# A nanobody on the DUF2066 domain protein of *Mesorhizobium*, swap by swap

Target, a DUF2066 domain-containing protein: HDRPHDLTCLYKPAVVDKLLAQLGSRPWPGERPTIAVFMIAEQGARHFVLTQDEQRGNAMRESFANAAGPLLMRVTFPRAGQLGGLDEKALSEADMARLDKFAKKAGAARALAGRIVWSDKELGWIADWRLADRGKIYRWQARGVSFDEAFRVAIRGAAQILSGHGQP

Starting nanobody: QVKLQQSGGGLVQPGGSLRLSCAASESITNGDVMGWYRQAPGNQRELVATIFAVFPPEYADSVKGRFTISRDNAKNTVYLQMNNLEPGDTAVYYCNLIRFNRAGRGTQYWGQGTQVTVSS

The two are predicted to dock like this:
Amino acid sequence: HDRPHDLTCLYKPAVVDKLLAQLGSRPWPGERPTIAVFMIAEQGARHFVLTQDEQRGNAMRESFANAAGPLLMRVTFPRAGQLGGLDEKALSEADMARLDKFAKKAGAARALAGRIVWSDKELGWIADWRLADRGKIYRWQARGVSFDEAFRVAIRGAAQILSGHGQP
Amino acid sequence: QVKLQQSGGGLVQPGGSLRLSCAASESITNGDVMGWYRQAPGNQRELVATIFAVFPPEYADSVKGRFTISRDNAKNTVYLQMNNLEPGDTAVYYCNLIRFNRAGRGTQYWGQGTQVTVSS
Repeated sequence: HDRPHDLTCLYKPAVVDKLLAQLGSRPWPGERPTIAVFMIAEQGARHFVLTQDEQRGNAMRESFANAAGPLLMRVTFPRAGQLGGLDEKALSEADMARLDKFAKKAGAARALAGRIVWSDKELGWIADWRLADRGKIYRWQARGVSFDEAFRVAIRGAAQILSGHGQP
Repeated sequence: QVKLQQSGGGLVQPGGSLRLSCAASESITNGDVMGWYRQAPGNQRELVATIFAVFPPEYADSVKGRFTISRDNAKNTVYLQMNNLEPGDTAVYYCNLIRFNRAGRGTQYWGQGTQVTVSS
């Protein structure tokens, strides 16, 4: 009796299309997109941008990959030098057209902008997500959750929008 | 269900040191948020220190520079090293752990409390 295959083997393109249909999402046309994630994490007065080179972000980048893998989606993260002078505050306020330009230079189809803030009151992260598609900016939120769940909500929302199923 | 067993308190003179320990009955993961709180008689419970996997530890202003929180995942234990203790540090200290389920919802677990008394 063999051990289970890795997630990549379980989630072939046709399987992902079936999962999206089960979630109310239309089958994904063509190749799955690569999403560039522009996220800031905040706790109290402390914060960081989730760049590819940020050591504090190792577990979060892994969690994003784990959220994306079953849907055969790819995520990338900017390097600090590629943000074009955007600091943490400016990144959280940057418009999606600017972020999409950075995403396209990095070979991604769309930018996913996010901000997660730790809330003692809600016993978890408050995560706000933004994505622009076909002239519309979509926003969605998860409150009082682990960052694993926040990132699952982010990725499922992006998949729903980009597969044509509207607001998450 | 996570159980938190505390140890290491006691009576100490001003300027002294104590190390509090909090052992979890299950493995501590990078998703867990842990901390120490304290409660002096007649006061509300207050945050002393918090430790996240993704941020440096955070401390109450009154203990910055004197207290250090750390965790040893191999021993399922979080520690509070308390140096240069002052009478105002006298309180019952509580270990806290927040663990998230698969739906991403957190549950708080508390240790039984450890008395720390700083007295001449």

Nothing here is measured: the structures are modelled, and each change in binding is read from how a structure predictor rates the mutant's interface. Residues are numbered sequentially along each chain.

## The site

The target offers a mixed surface. Its strands supply W118, L123, W125 and F48, a greasy and partly aromatic patch, with M60 nearby on a helix. Around this sit polar and charged residues, notably Q43, R46, R56 and R3.

The nanobody covers it mainly with CDR2 and CDR3. In CDR2, F55 packs against the target's A41, E42, Q43, R46, H47, F48 and W125, while F52 covers Q43 and W118. E58 forms a salt bridge with R46. In CDR3, F100 packs on W118, L123, G124, V145 and S146, and I98 on W118 and L123. V33 in CDR1 also rests on W118. This starting nanobody is the first reference.

## F55Y/F100V

Binding after F55Y/F100V is predicted to be much weaker. F55 and F100 are the broad aromatic contacts of CDR2 and CDR3. With both changed, the mutant is no longer placed confidently on the target, so there are no new contacts to compare. Valine's smaller side chain probably covers less of the surface F100 filled, but the pair doesn't show which swap matters more. The reference stays.

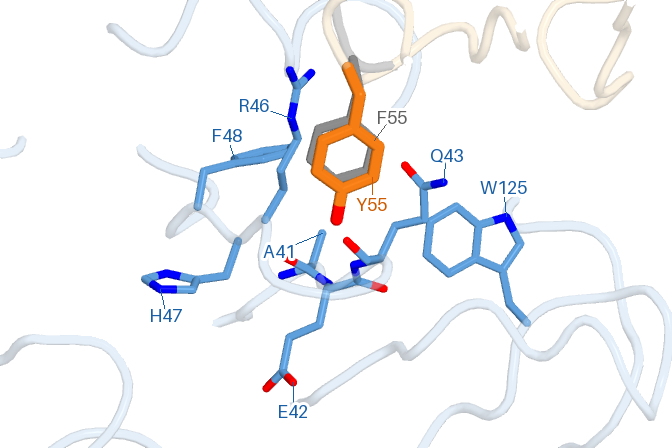
Close-up of F55Y, with the old side chain in gray, the new one in orange and target residues A41, E42, Q43, R46, H47, F48 and W125 in blue. In every panel, a dashed line is a polar contact in that particular model; some don't hold up in repeat predictions, and the text doesn't count them.

## P56I/F100Y

The P56I/F100Y mutant looks like a worse binder than the reference, by prediction. P56, in CDR2, gives up its backbone hydrogen bond to the target's R46, and I56 packs on the target's R56 instead. Y100 keeps W118, V145 and S146 and adds a hydrogen bond to the backbone of L123, but loses its packing on L123 and G124. Nearby, F55 gains M60 and loses A41, E42 and R46. The new polar contact probably doesn't repay the lost packing. The reference is unchanged.

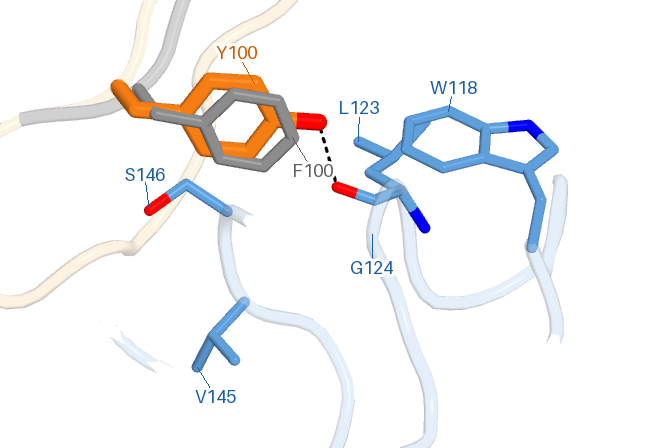
Close-up of F100Y with target residues W118, L123, G124, V145 and S146.

## F55L/F100R

Owing to F55L/F100R, the modelled complex weakens sharply. Leucine keeps position 55 greasy but removes the ring, while arginine brings a positive charge to the place where F100 packed on W118, L123 and V145. Again the mutant has no reliable placement. A charge is likely a poor match for that largely nonpolar patch, though the two swaps can't be separated. The reference carries on as before.

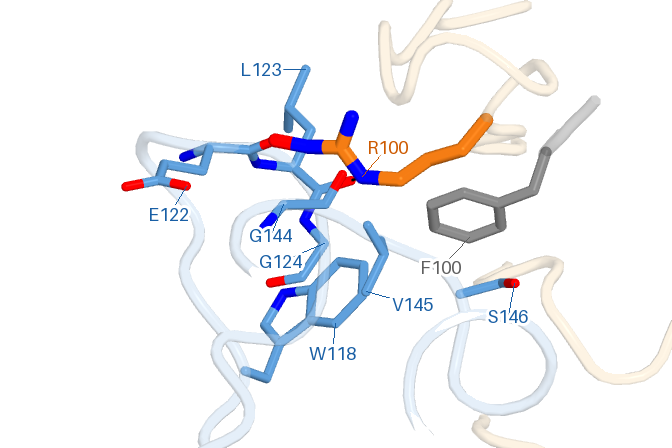
Close-up of F100R with target residues W118, E122, L123, G124, G144, V145 and S146.

## P57W/F100L

Relative to the reference, P57W/F100L makes the nanobody a far poorer predicted binder of the target. P57, in CDR2, offers the target's R46 a backbone hydrogen bond; tryptophan puts a much bulkier side chain there. F100L stays greasy but loses the aromatic ring. The binding pose is too uncertain to say what either new residue touches. The missing ring at 100 may contribute, but so may the bulk at 57. Neither swap is kept.

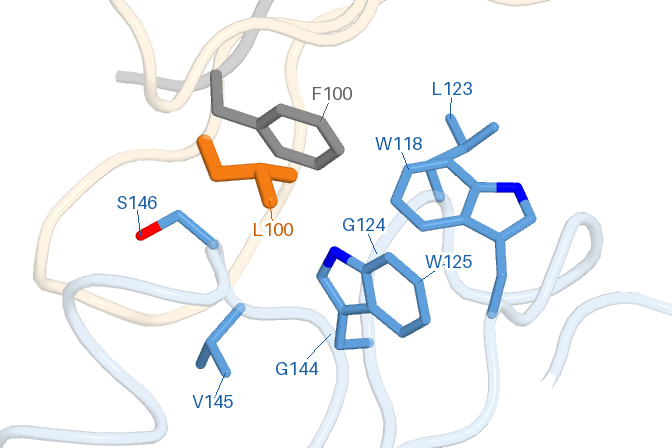
Close-up of F100L with target residues W118, L123, G124, W125, G144, V145 and S146.

## F52L/G106K

Predicted binding strength for the F52L/G106K mutant seems level with the reference. L52 still packs on the target's Q43 and W118, and reaches W125 too. In CDR3, G106 only grazed L123; K106 packs on it and hydrogen-bonds to the backbone of E122 and G144. The nanobody's L47 also gains packing on the target's D120, but G104 loses its backbone-to-backbone hydrogen bond with S146. Gains and loss may simply offset each other. The reference stays.

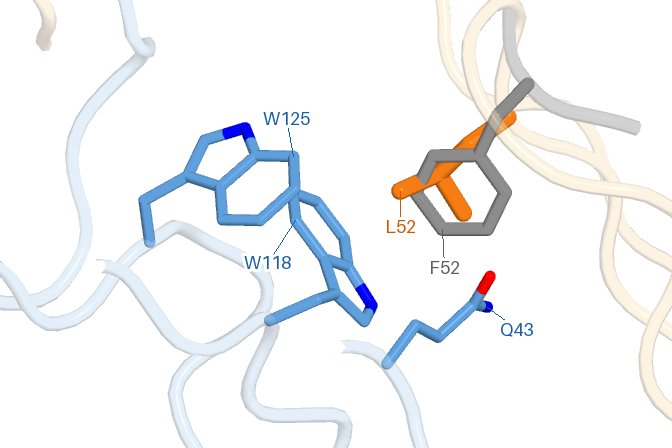
Close-up of F52L with target residues Q43, W118 and W125.

## V33I/F52N

Predicted affinity after V33I/F52N stands level with that of the reference. I33 packs on the target's W118 just as V33 did. N52 is the bigger change: the phenylalanine's packing on Q43 and W118 gives way to a hydrogen bond with Q43. That polar contact may make up for the lost greasy one. Neither swap is carried forward.

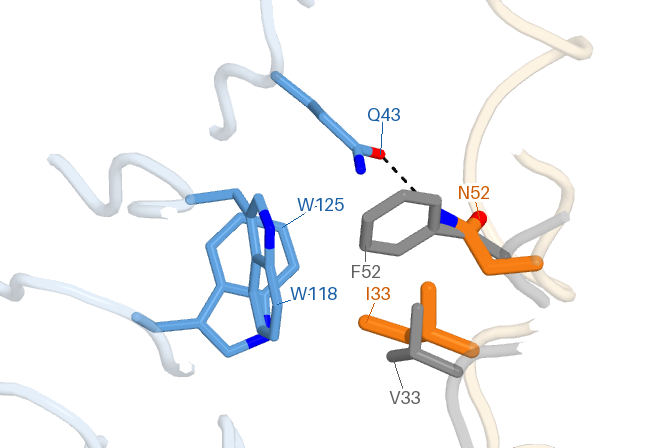
Close-up of F52N and V33I with target residues Q43, W118 and W125.

## V33F/V54D

Binding after V33F/V54D is predicted to be about the same. F33 holds on to W118 and adds Q43. V54, in CDR2, had packed on the target's M60 and W125; D54 instead packs on R56 and G57, and its side chain hydrogen-bonds to the backbone of G57 and A59. F52 trades Q43 for F147. As a plausible reading, new polar contacts balance the lost greasy ones. The reference remains in place.

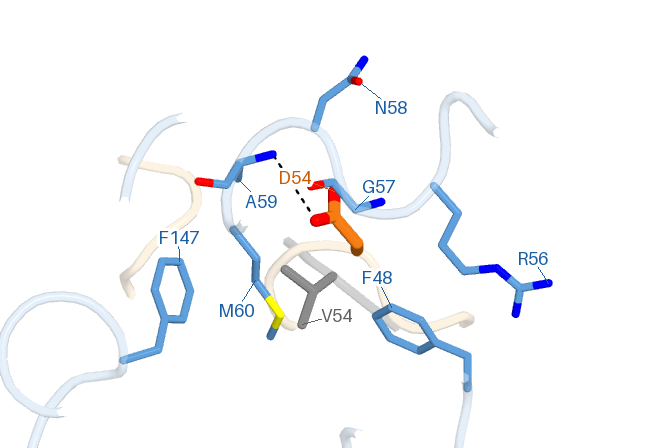
Close-up of V54D with target residues F48, R56, G57, N58, A59, M60 and F147.

## F55Y/A103W

The F55Y/A103W mutant looks like a far worse binder than the reference, by prediction. Tyrosine adds a polar hydroxyl to the F55 ring, and tryptophan adds great bulk to A103, a CDR3 residue that only brushes the target's E149. The model can't settle on a pose, so contacts don't explain the drop. The hydroxyl may sit badly where F55 packs on F48 and W125, but the bulk at 103 is an equally open suspect. The reference stays.

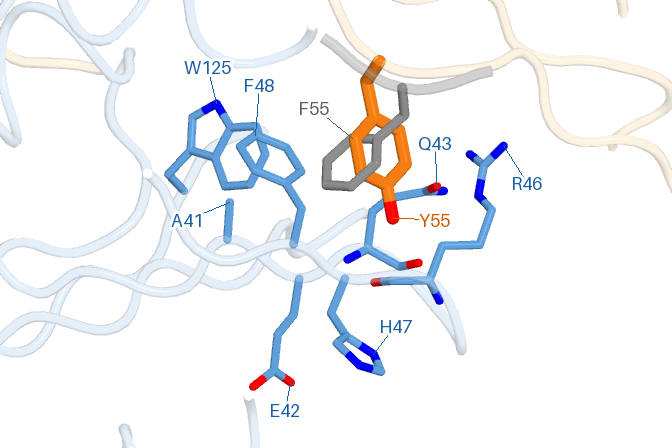
Close-up of F55Y, laid onto the earlier design's pose, with target residues A41, E42, Q43, R46, H47, F48 and W125.

## F55G/G104A

Owing to F55G/G104A, the complex is expected to weaken greatly. Glycine strips position 55 of its side chain, and with it all the packing the ring provided. G104, in CDR3, pairs backbone to backbone with the target's S146, and alanine adds a methyl group there. No trustworthy pose emerges. Losing the large F55 side chain is a likely contributor, though G104A was not tried alone. Both swaps are dropped.

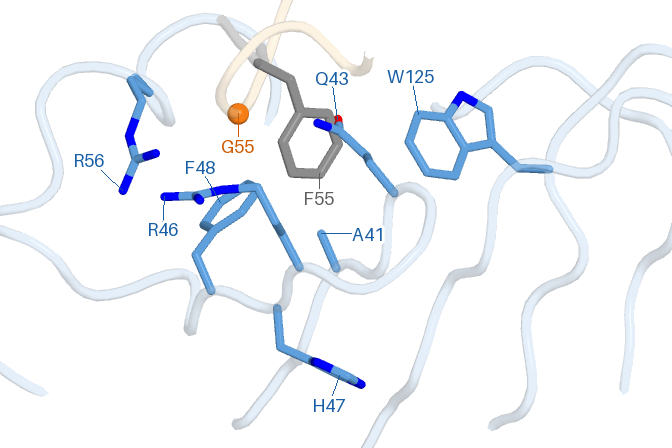
Close-up of F55G with target residues A41, Q43, R46, H47, F48, R56 and W125.

## E58T/I98R

Relative to the reference, E58T/I98R makes the nanobody a far poorer binder in the prediction. T58 merely grazes the target's Q43, so E58's hydrogen bond to Q43 and salt bridge with R46 are gone. In CDR3, R98 still packs on L123 but no longer on W118. A charged side chain is probably a poor replacement for isoleucine beside W118, but the loss at 58 came with it. The reference is unchanged.

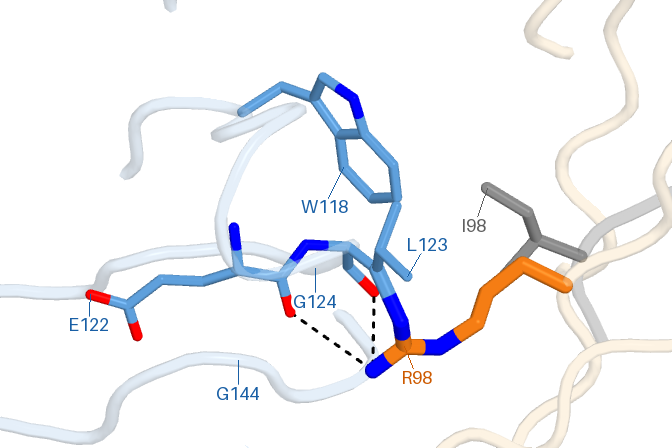
Close-up of I98R with target residues W118, E122, L123, G124 and G144.

## R105Q

Predicted binding strength for the R105Q mutant seems higher than for the reference. R105, in CDR3, just skims the target's R143 and G144; Q105 makes no lasting contact at all, and F55 loses its packing on W125. The contact list therefore shows no gain. One inference is that removing a positive charge near the target's R143 eases repulsion. This swap was made alone, so the predicted improvement belongs to it. R105Q joins the reference.

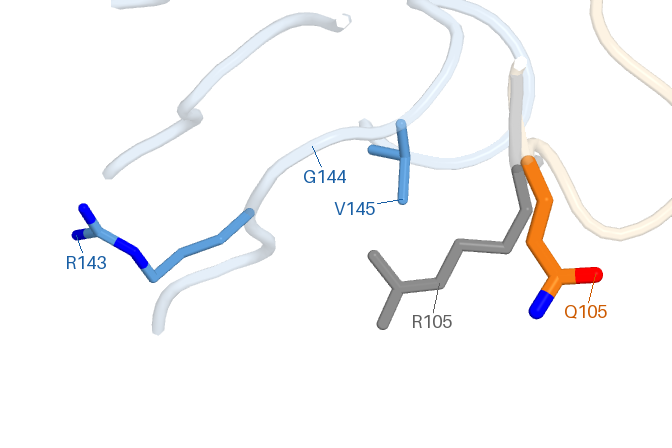
Close-up of R105Q with target residues R143, G144 and V145.

## E58K/R99Y

Predicted affinity after E58K/R99Y stands above that of the reference. On paper the contacts get poorer: E58's salt bridge with the target's R46 disappears, K58 only grazes Q43 and R46, and P57 loses its backbone hydrogen bond to R46. In CDR3, neither R99 nor Y99 has a steady partner. These contacts don't explain the gain, nor which swap brings it. Both are kept, so the reference now has R105Q, E58K and R99Y.

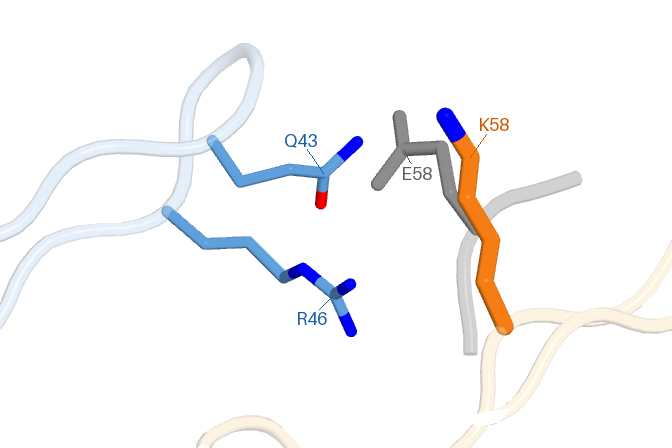
Close-up of E58K with target residues Q43 and R46.

## V33P/F52V

Binding after V33P/F52V is predicted to be stronger. P33 still packs on the target's W118. V52 is smaller than phenylalanine, yet it keeps Q43 and W118 and adds W125. Its neighbors gain too: A53 packs on W125, and V54 makes a backbone hydrogen bond to R56. The fuller CDR2 contact may account for the improvement, though P33 could share in it. Both swaps join the reference.

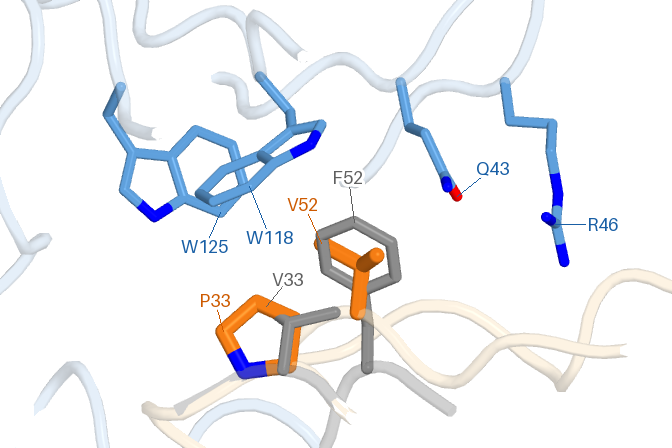
Close-up of F52V and V33P with target residues Q43, R46, W118 and W125.

## V52T/I98V

The V52T/I98V mutant looks like a worse binder than the reference, by prediction. T52 has no steady contact, losing Q43, W118 and W125. V98 holds L123 but drops W118. V54 picks up W125 and F147, while A53 loses W125 and V54's backbone hydrogen bond to R56 goes. Less greasy packing around W118 is a reasonable explanation, with both swaps implicated. The reference keeps V52 and I98.

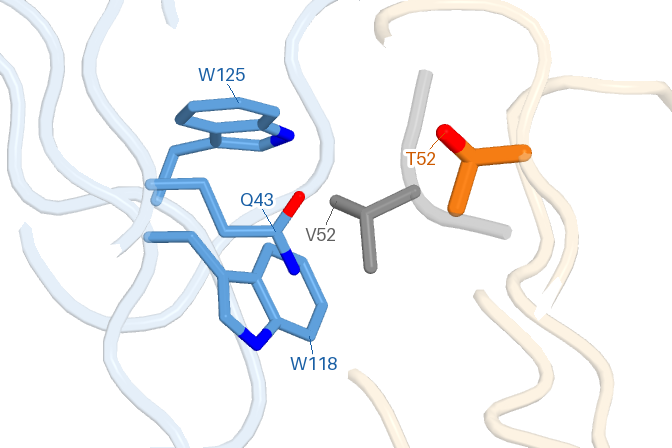
Close-up of V52T with target residues Q43, W118 and W125.

## T29E

Owing to T29E, the complex stays as strong as before, as far as the model can tell. T29, in CDR1, only brushes the target's R3. E29 comes close to D148, which has the same negative charge. Some repulsion would be expected, but it is probably slight at a position with so little contact. The swap is not adopted.

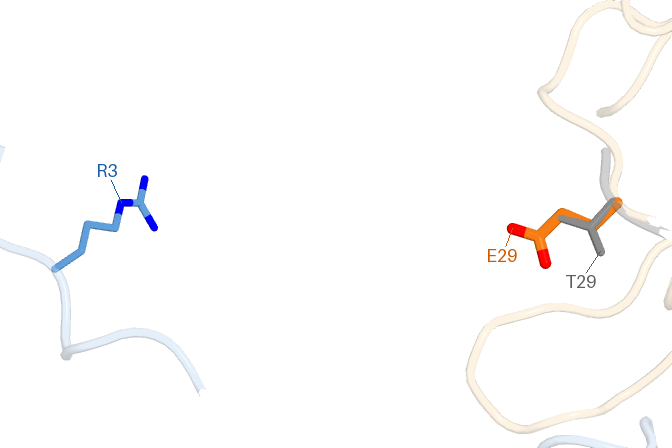
Close-up of T29E with target residue R3.

## The final design

The best design is the reference carrying V33P, F52V, E58K, R99Y and R105Q, with a large predicted improvement over the starting nanobody.

Final nanobody: QVKLQQSGGGLVQPGGSLRLSCAASESITNGDPMGWYRQAPGNQRELVATIVAVFPPKYADSVKGRFTISRDNAKNTVYLQMNNLEPGDTAVYYCNLIYFNRAGQGTQYWGQGTQVTVSS

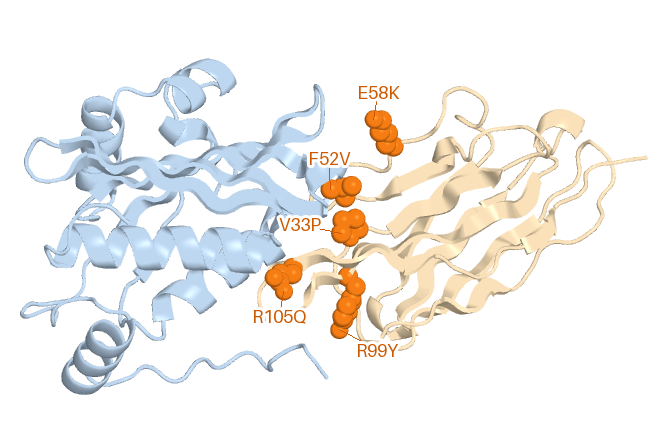
The whole final complex, with the target in pale blue, the nanobody in pale orange and the side chains that differ from the start as orange spheres.

## What this target wants from a binder

The predictions favor a greasy core built from both CDR2 and CDR3. F55 and F100 are the residues to keep. Every mutant that changed either was predicted to be worse, though always with a second swap alongside. At 100, even tyrosine came in a weaker pair. I98 also looks worth keeping: arginine and valine both lost W118, again in paired mutants.

Position 52 is more forgiving. Leucine and asparagine came in pairs level with the reference, and valine in a better one; threonine, which found no partner, came in a worse one. A side chain that packs on W118 or bonds to Q43 seems to suit it. Position 33 takes several greasy residues against W118, with proline in the final design.

The clearest single lesson is at 105, where neutral glutamine is favored over arginine. At 58, the salt bridge with R46 appears dispensable, since lysine came in a better pair. The predictions advise against putting charge at 98 or 100, and give reason for caution about bulk at 57 or 103, where tryptophan came only in much weaker pairs.